Interviewer: An isoleucine on a loop, just past two neighboring tyrosines, marks this site on a muconolactone isomerase domain-containing protein from Portibacter. The starting design is a 91-residue helical minibinder.

The target sequence: MEDNRQYMVEFDVYYQIDGEFESKIPSQRDAISRLFAQGKLLSYSLSKERTKLWGVFLVSSESELIQLIEKLPLTRFMDYDYNELLFHNGLSLIPTMSLN

The starting binder: SNDERIIRLAEELIEMLEEADNIPEEEREMYIEKLREYIEEVRSGEKPPRFTKQLIGALLFVMYENAGNIFKSPEDVERFREVLKELNRAL

Predicted complex (target, then binder):
Amino acid sequence: MEDNRQYMVEFDVYYQIDGEFESKIPSQRDAISRLFAQGKLLSYSLSKERTKLWGVFLVSSESELIQLIEKLPLTRFMDYDYNELLFHNGLSLIPTMSLN
Amino acid sequence: SNDERIIRLAEELIEMLEEADNIPEEEREMYIEKLREYIEEVRSGEKPPRFTKQLIGALLFVMYENAGNIFKSPEDVERFREVLKELNRAL
């Protein structure tokens, strides 16, 4: 079983207005969508004040987790930390069900 | 000082928001209230700050993204966005 380790990742977001942050938002969304499609990301949440993001990743190793995070277009504007999970239970529907 | 620049820019945003013509009054007042609270915190120098860099940055970014829903004219939108950029850079 290649992907059997789950990590909760917490990102602290440092917004930058002057172009680079904003210009990378579409590619960030595309990258997140690809992670969901690949089964590498199980959930993705933004705090109401937009200062924190949480993601549950399903990966084969800590090294893979870091590689996936560092490939995200907006990681340079964030600090992040992570914890490996003993379990992750949820009843949330996958975003592809058009929960709008 | 940098604090004086921050306060001036935040006050300029409030002045623009008072003339905003494309935003519900409740939302407009919420932005003005938060900017006033931020100005008071900067002026007082009281610690610990309620407005972390992340929190004020997120507020500014929300207004930046929504500027077209705050002002009708493209000129007003661009002017508002320029002040937001300047304040963000001063943080």

How should we read what follows?

Designer: Every structure and binding outcome here is computed, and none is measured. Each design is compared with the template, the best design so far. The binder faces the target mainly with helix 3 (including positions 50 to 65) and helix 4.

Interviewer: Take binder Phe61 to Thr with Val62 to Leu. Phe61 rests against target Tyr15, Phe21 and Ile25, and Val62 against target Arg50.

Designer: The predicted effect is negative, and no reliable complex emerges. Threonine may be too small and polar for that hydrophobic patch, though the leucine could contribute.

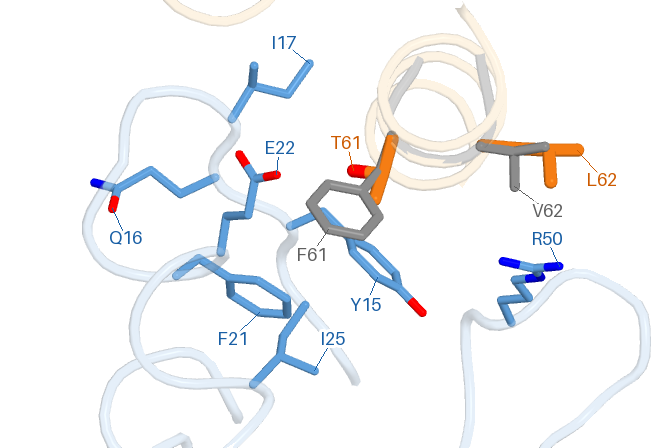
Phe61 to Thr and Val62 to Leu, overlaid on the template's pose near target Tyr15, Phe21, Ile25 and Arg50, with old side chains gray, new ones orange and target residues blue. Here and below, any dashes link polar atoms that lie close in one sampled model; some don't hold up in repeat predictions, and the text doesn't count them.

Interviewer: What about Phe61 to Leu, with Lys85 to Arg? That lysine lies against target Ile17.

Designer: The pair is predicted to impair binding, leaving the binder's placement uncertain. Hydrophobicity alone may not replace the ring, but the arginine is also a suspect.

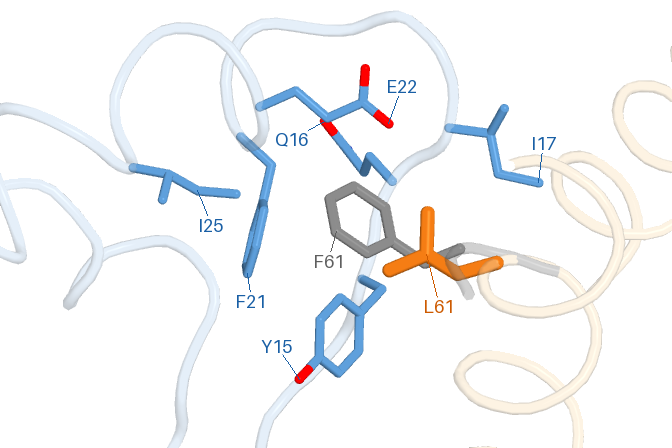
Phe61 to Leu beside target Tyr15, Phe21 and Ile25.

Interviewer: Next are Tyr64 to Phe and Arg89 to Lys. The tyrosine touches target Ile17 and Glu22, and the arginine forms a salt bridge with target Asp18.

Designer: The predicted effect is neutral, so the template stays. Phe64 still meets Ile17, while Lys89 has no lasting contact. Both the hydroxyl and that salt bridge seem dispensable.

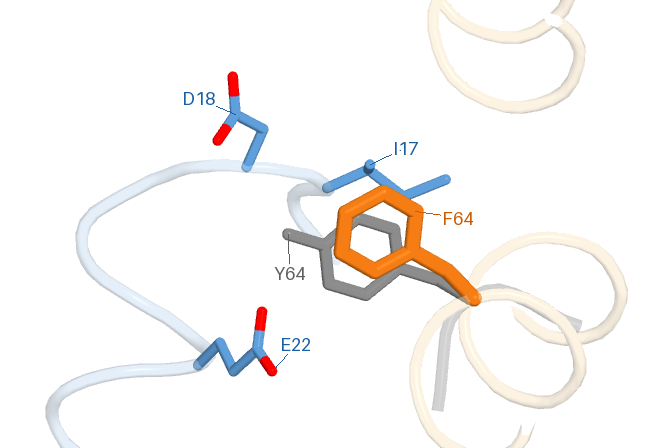
Tyr64 to Phe near target Ile17, Asp18 and Glu22.

Interviewer: And Gly57 to Asp, where the binder only grazes target Tyr15?

Designer: That is predicted to improve binding, and it becomes the template. Asp57 hardly reaches Tyr15 either. Binder Phe61 gains target Gln16, Gln54 shifts its hydrogen bonding from target Tyr14 to the backbone of Val13 and Thr51, and Glu65 loses its salt bridge to target Arg50. These contacts give no clear explanation, though replacing a flexible glycine may steady the helix.

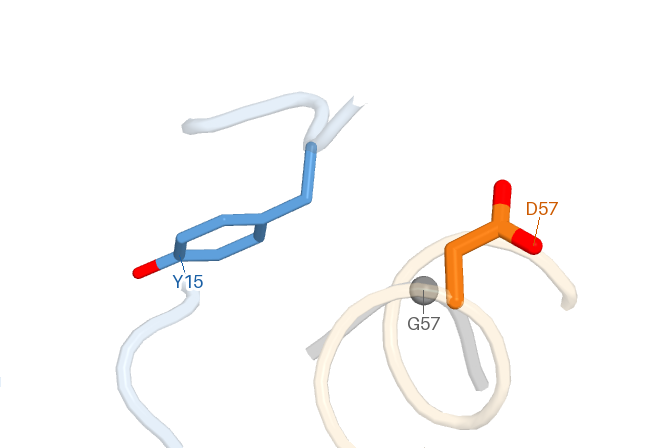
Gly57 to Asp beside target Tyr15.

Interviewer: Now Phe51 to Gln, Gln54 to Arg, Asp57 to Leu and Asn88 to Gln together. Phe51 has no stable contact, Gln54 has those backbone bonds and lies on target Tyr14 and Thr51, Asp57 skims Tyr15, and Asn88 touches Ile17.

Designer: The predicted effect is positive, and all four carry forward. Gln51 stays unengaged, but Arg54 stretches across target Asp12, Val13, Tyr14 and Thr51, hydrogen bonding to Tyr14, despite the like charge of target Lys52 nearby. Leu57 covers both target tyrosines, Gln88 bonds to the Ile17 backbone, and binder Arg50 pairs with target Asp79. Fuller coverage of the tyrosines probably helps, but this design cannot apportion credit.

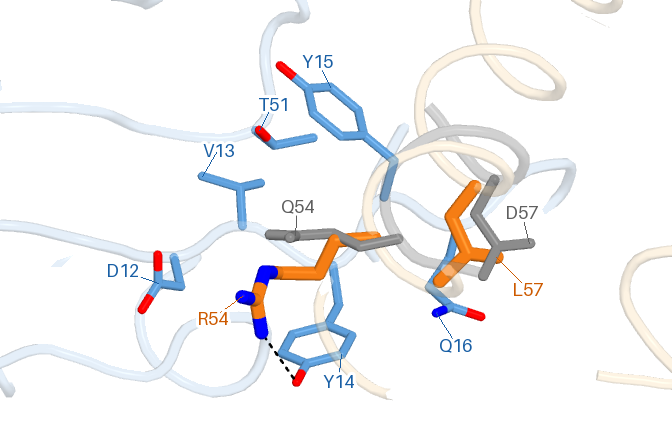
Gln54 to Arg and Asp57 to Leu against target Asp12, Val13, Tyr14, Tyr15 and Thr51.

Interviewer: What happens with binder Arg50 to Lys, at that salt bridge to target Asp79?

Designer: Predicted binding improves, so the lysine joins the template. It only brushes target Tyr14 and Asp79, but binder Gln51 now hydrogen bonds to target Thr51, and Gln88 reaches target Gln16. The benefit may come indirectly, through those adjustments.

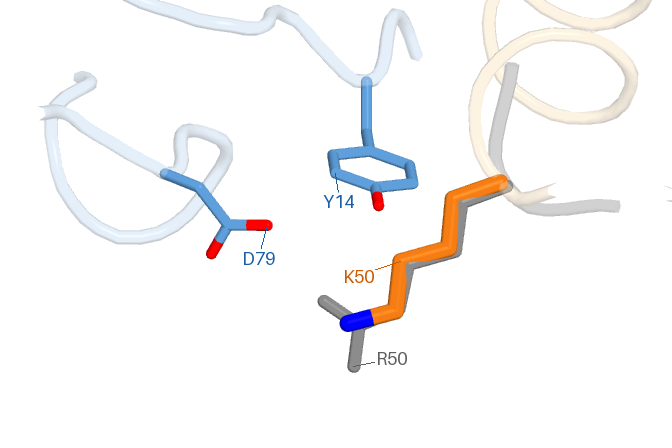
Binder Arg50 to Lys near target Tyr14 and Asp79.

Interviewer: Consider Arg54 to Gly, Leu55 to Met, Leu57 to Phe and Leu60 to Ser. Arg54 spans the target's Tyr14 strand, Leu55 contacts its Glu49 and Thr51, Leu57 covers its tyrosines, and Leu60 grazes its Ile17.

Designer: The predicted effect is strongly negative, with no dependable binding arrangement. Glycine removes a long contacting side chain and may loosen the helix, although any of the four could be responsible.

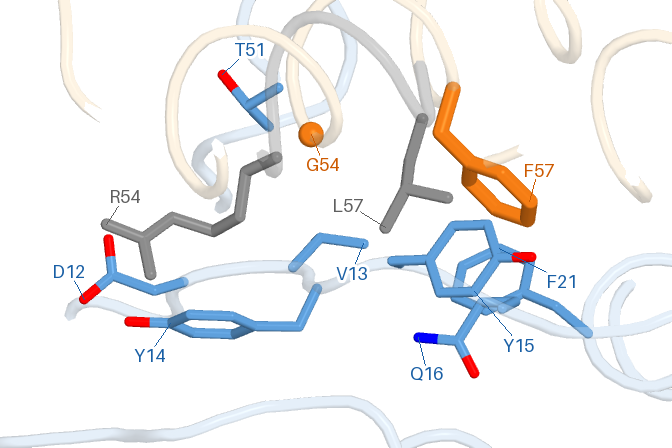
Arg54 to Gly and Leu57 to Phe near target Asp12, Tyr14, Tyr15 and Thr51.

Interviewer: How about Lys53 to Leu with Leu57 to Val? The lysine scarcely meets target Tyr14, while the leucine lies on Tyr14 and Tyr15.

Designer: Together they are predicted to impair binding severely, and the docking becomes uncertain. Valine is shorter and less comfortable in a helix, which may matter, but its effect is not separated from that of Leu53.

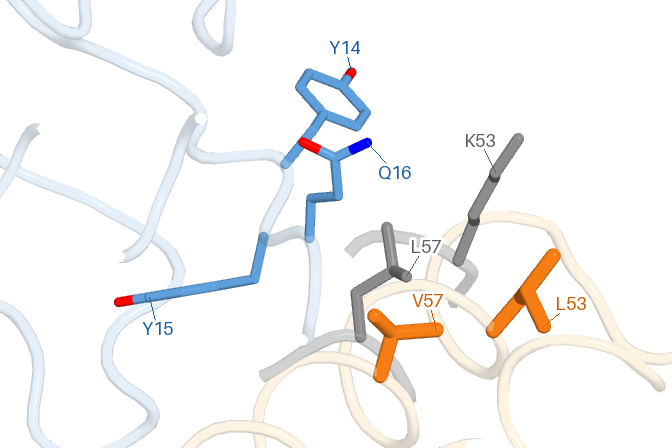
Leu57 to Val and Lys53 to Leu beside target Tyr14, Tyr15 and Gln16.

Interviewer: Then Gln88 to Arg alone. The glutamine touches target Gln16 and Ile17 and bonds to the Ile17 backbone.

Designer: A large negative effect is predicted, with no trustworthy complex. This spot against the loop seems to suit a neutral amide better than a long, charged side chain.

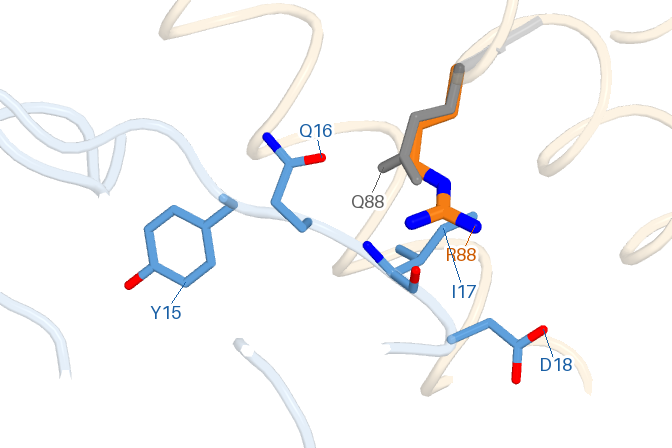
Gln88 to Arg, overlaid on the template's pose near target Gln16, Ile17 and Asp18.

Interviewer: What of Lys47 to Pro and Glu65 to Gln? Lys47 sits in a binder loop with no steady target contact, and Glu65 is close to target Glu22.

Designer: They are predicted to improve binding, and both enter the template. Gln65 hydrogen bonds to Glu22, plausibly turning repulsion between two acids into attraction, while Leu57 slips off target Tyr15. Pro47 makes no contact but might stiffen its loop, so the credit remains open.

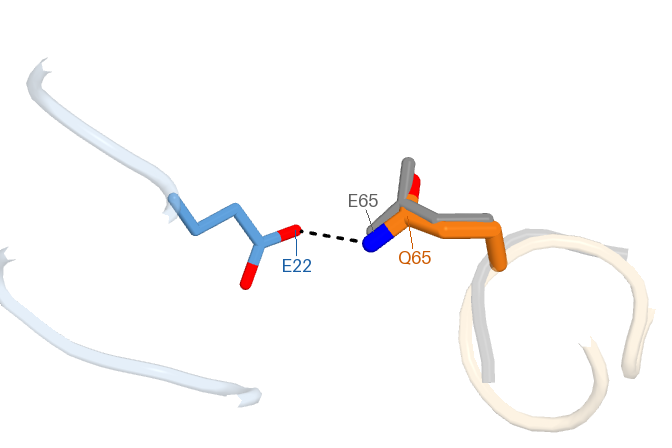
Glu65 to Gln beside target Glu22.

Interviewer: Take Arg54 to Met, Leu55 to Phe, Phe61 to Met and Gln65 to Tyr. On the target, Arg54 holds the Tyr14 strand, Leu55 meets Glu49 and Thr51, Phe61 touches Tyr15, Ile17, Phe21, Glu22 and Ile25, and Gln65 bonds to Glu22.

Designer: Here the predicted effect is sharply negative, and no convincing complex forms. The central ring and two hydrogen bonding side chains are replaced at once, so the cause cannot be narrowed down.

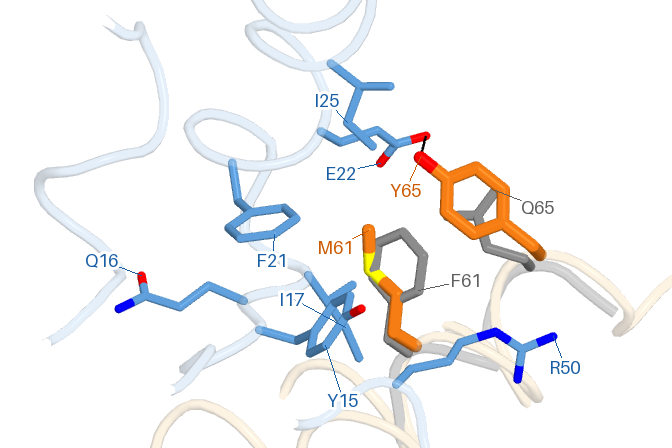
Phe61 to Met and Gln65 to Tyr near target Tyr15, Ile17, Phe21, Glu22 and Ile25.

Interviewer: And Lys50 to Tyr, Arg54 to Tyr, Ala58 to Thr and Gln88 to His? Lys50 brushes target Tyr14 and Asp79, and Ala58 skims target Tyr15, Glu49 and Arg50. Arg54 and Gln88 hold the target's strand and loop.

Designer: That combination is predicted to impair binding greatly, and the binder finds no clear position. Rigid rings and a branched side chain may fit poorly where flexible or small ones sat.

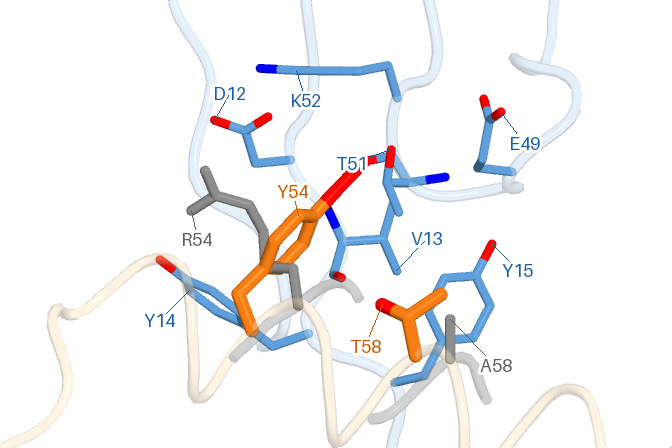
Arg54 to Tyr and Ala58 to Thr near target Asp12, Tyr14, Tyr15, Glu49 and Thr51.

Interviewer: What does Tyr64 to Leu do? The tyrosine leans on target Ile17.

Designer: Its predicted effect is negative and large. Leu64 still touches Ile17, but binder Lys85 loses target Ile17 and Asp18, and Phe61 loses target Glu22. New contacts from binder Leu57 and Ala58 to Tyr15, and Arg89 to Asp18, do not compensate. Since phenylalanine is tolerated, an aromatic ring probably helps seat this loop.

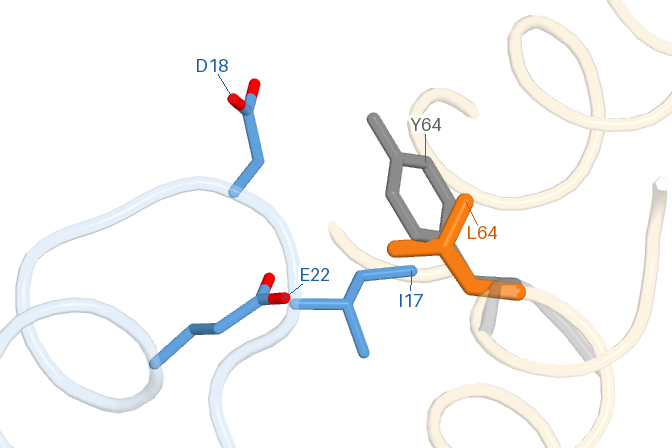
Tyr64 to Leu near target Ile17, Asp18 and Glu22.

Interviewer: Suppose Leu57 to Val comes with Tyr64 to Val, at the contacts with target Tyr14 and Ile17 respectively?

Designer: Predicted binding is badly impaired, without a credible docked structure. Both side chains shrink, probably leaving gaps. Valine at 57 again accompanies a loss, though never on its own.

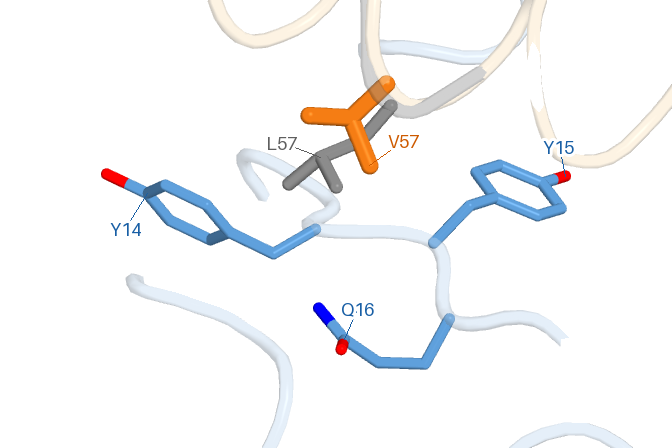
Leu57 to Val, overlaid on the template's pose beside target Tyr14, Tyr15 and Gln16.

Interviewer: Now Phe61 to Tyr and Leu84 to Ile. Phe61 fills the patch between the target's loop and helix, and Leu84 grazes target Ile17.

Designer: The predicted effect is negative. Tyr61 keeps target Tyr15 and Ile17 but loses Phe21, Glu22 and Ile25, while Ile84 still only grazes Ile17. The hydroxyl may be unwelcome in that greasy patch, although the isoleucine could play a part.

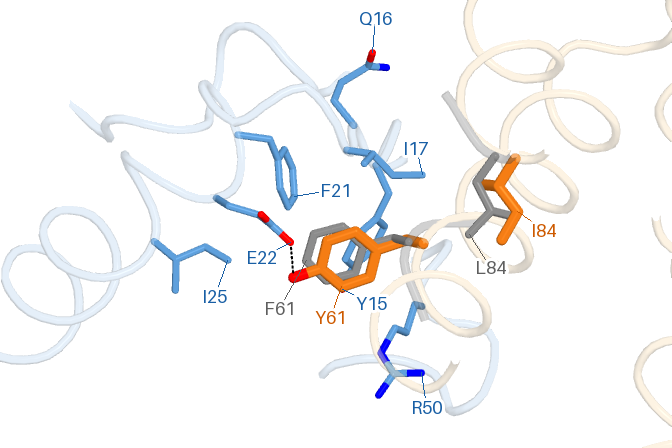
Phe61 to Tyr and Leu84 to Ile near target Tyr15, Ile17, Phe21, Glu22 and Ile25.

Interviewer: What about binder Thr52 to Ser, which has no regular target contact?

Designer: Predicted binding is essentially unchanged, and the template stands. Serine makes no contact either, so the methyl group seems unimportant.

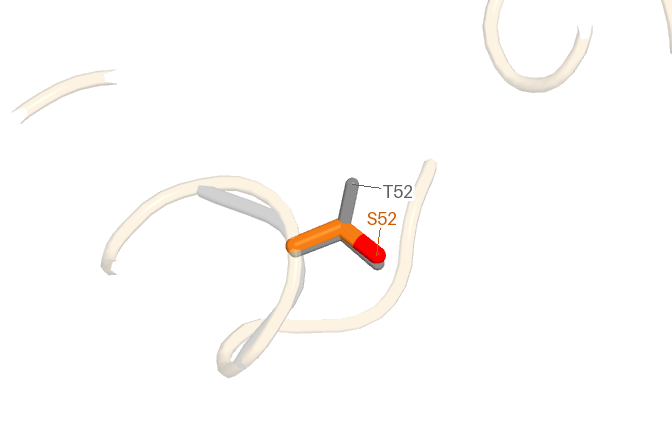
Binder Thr52 to Ser, with no target residue close enough to draw.

Interviewer: And Arg81 to Lys, on helix 4 and likewise without a steady contact?

Designer: The predicted effect is negligible, so it is not kept. Lys81 stays off the target and preserves the charge. Binder Leu57 regains target Tyr15, with no evident benefit.

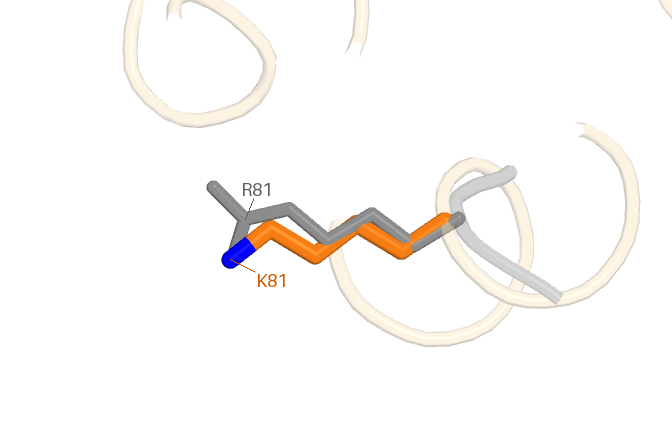
Binder Arg81 to Lys, with no target residue in drawing range.

Interviewer: Take Arg54 to Gln by itself. The arginine lies across target Asp12, Val13, Tyr14 and Thr51, bonding to Tyr14.

Designer: Restoring the glutamine is predicted to impair binding. It bonds to the Val13 and Thr51 backbone but loses the Asp12 contact and Tyr14 hydrogen bond. Binder Gln51 also loses its bond to target Thr51, while Lys50 pairs with target Asp12. Arginine's reach appears to be worth more than those replacements.

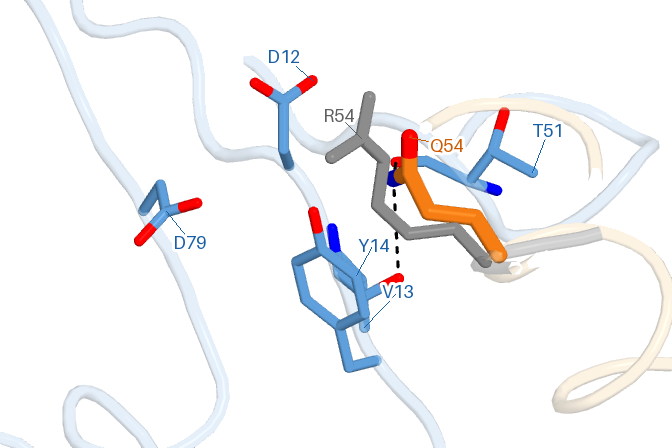
Arg54 to Gln beside target Asp12, Val13, Tyr14 and Thr51.

Interviewer: And Leu84 to Lys, where the leucine just skims target Ile17?

Designer: The predicted effect is heavily negative, and the complex is no longer well defined. So light a contact hardly explains that. The leucine may support the binder's own helix packing, where a charge would be costly.

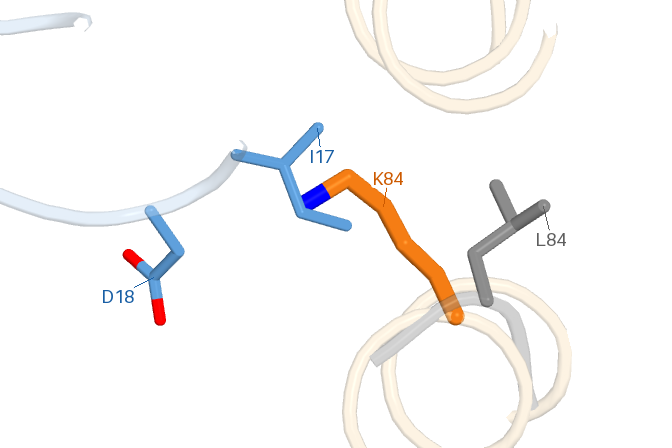
Leu84 to Lys, overlaid on the template's pose near target Ile17 and Asp18.

Interviewer: Which design comes out best overall?

Designer: The template that gains Pro47 and Gln65, and also carries Lys50, Gln51, Arg54, Leu57 and Gln88. It is predicted to bind far better than the start, with a confidently modelled interface.

Its sequence: SNDERIIRLAEELIEMLEEADNIPEEEREMYIEKLREYIEEVRSGEPPPKQTKRLILALLFVMYQNAGNIFKSPEDVERFREVLKELQRAL

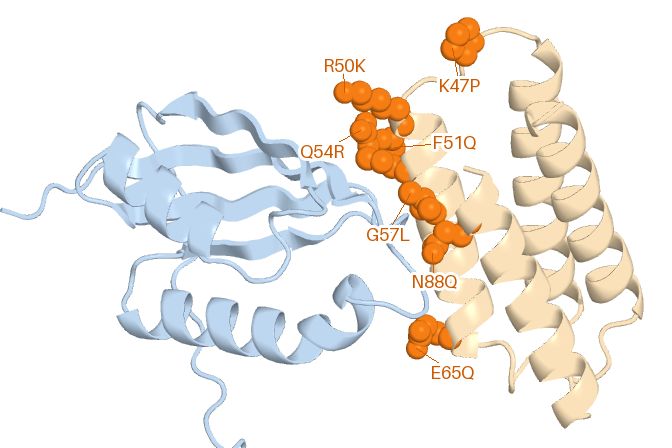
The final complex, with the target pale blue, the binder pale orange and side chains that differ from the start as orange spheres.

Interviewer: So what does this target want from a binder?

Designer: The predictions favor hydrophobic contacts edged by polar ones. Binder Phe61 fills the patch formed by target Tyr15, Ile17, Phe21 and Ile25, and an aromatic ring at 64 meets Ile17. Arginine at 54 and leucine at 57 cover target Tyr14. Neutral amides suit binder positions 51, 65 and 88, bonding respectively to target Thr51, Glu22 and the Ile17 backbone. Around them, binder Leu55 and Val62 rest on the target's loop from Glu49 to Thr51, while Lys34 and Lys85 pair with target Glu49 and Asp18.

Single substitutions argue against glutamine at 54, leucine at 64, lysine at 84 and arginine at 88. Less directly, the predictions discourage replacing Phe61, putting valine at 57, or facing target Glu22 with another acid.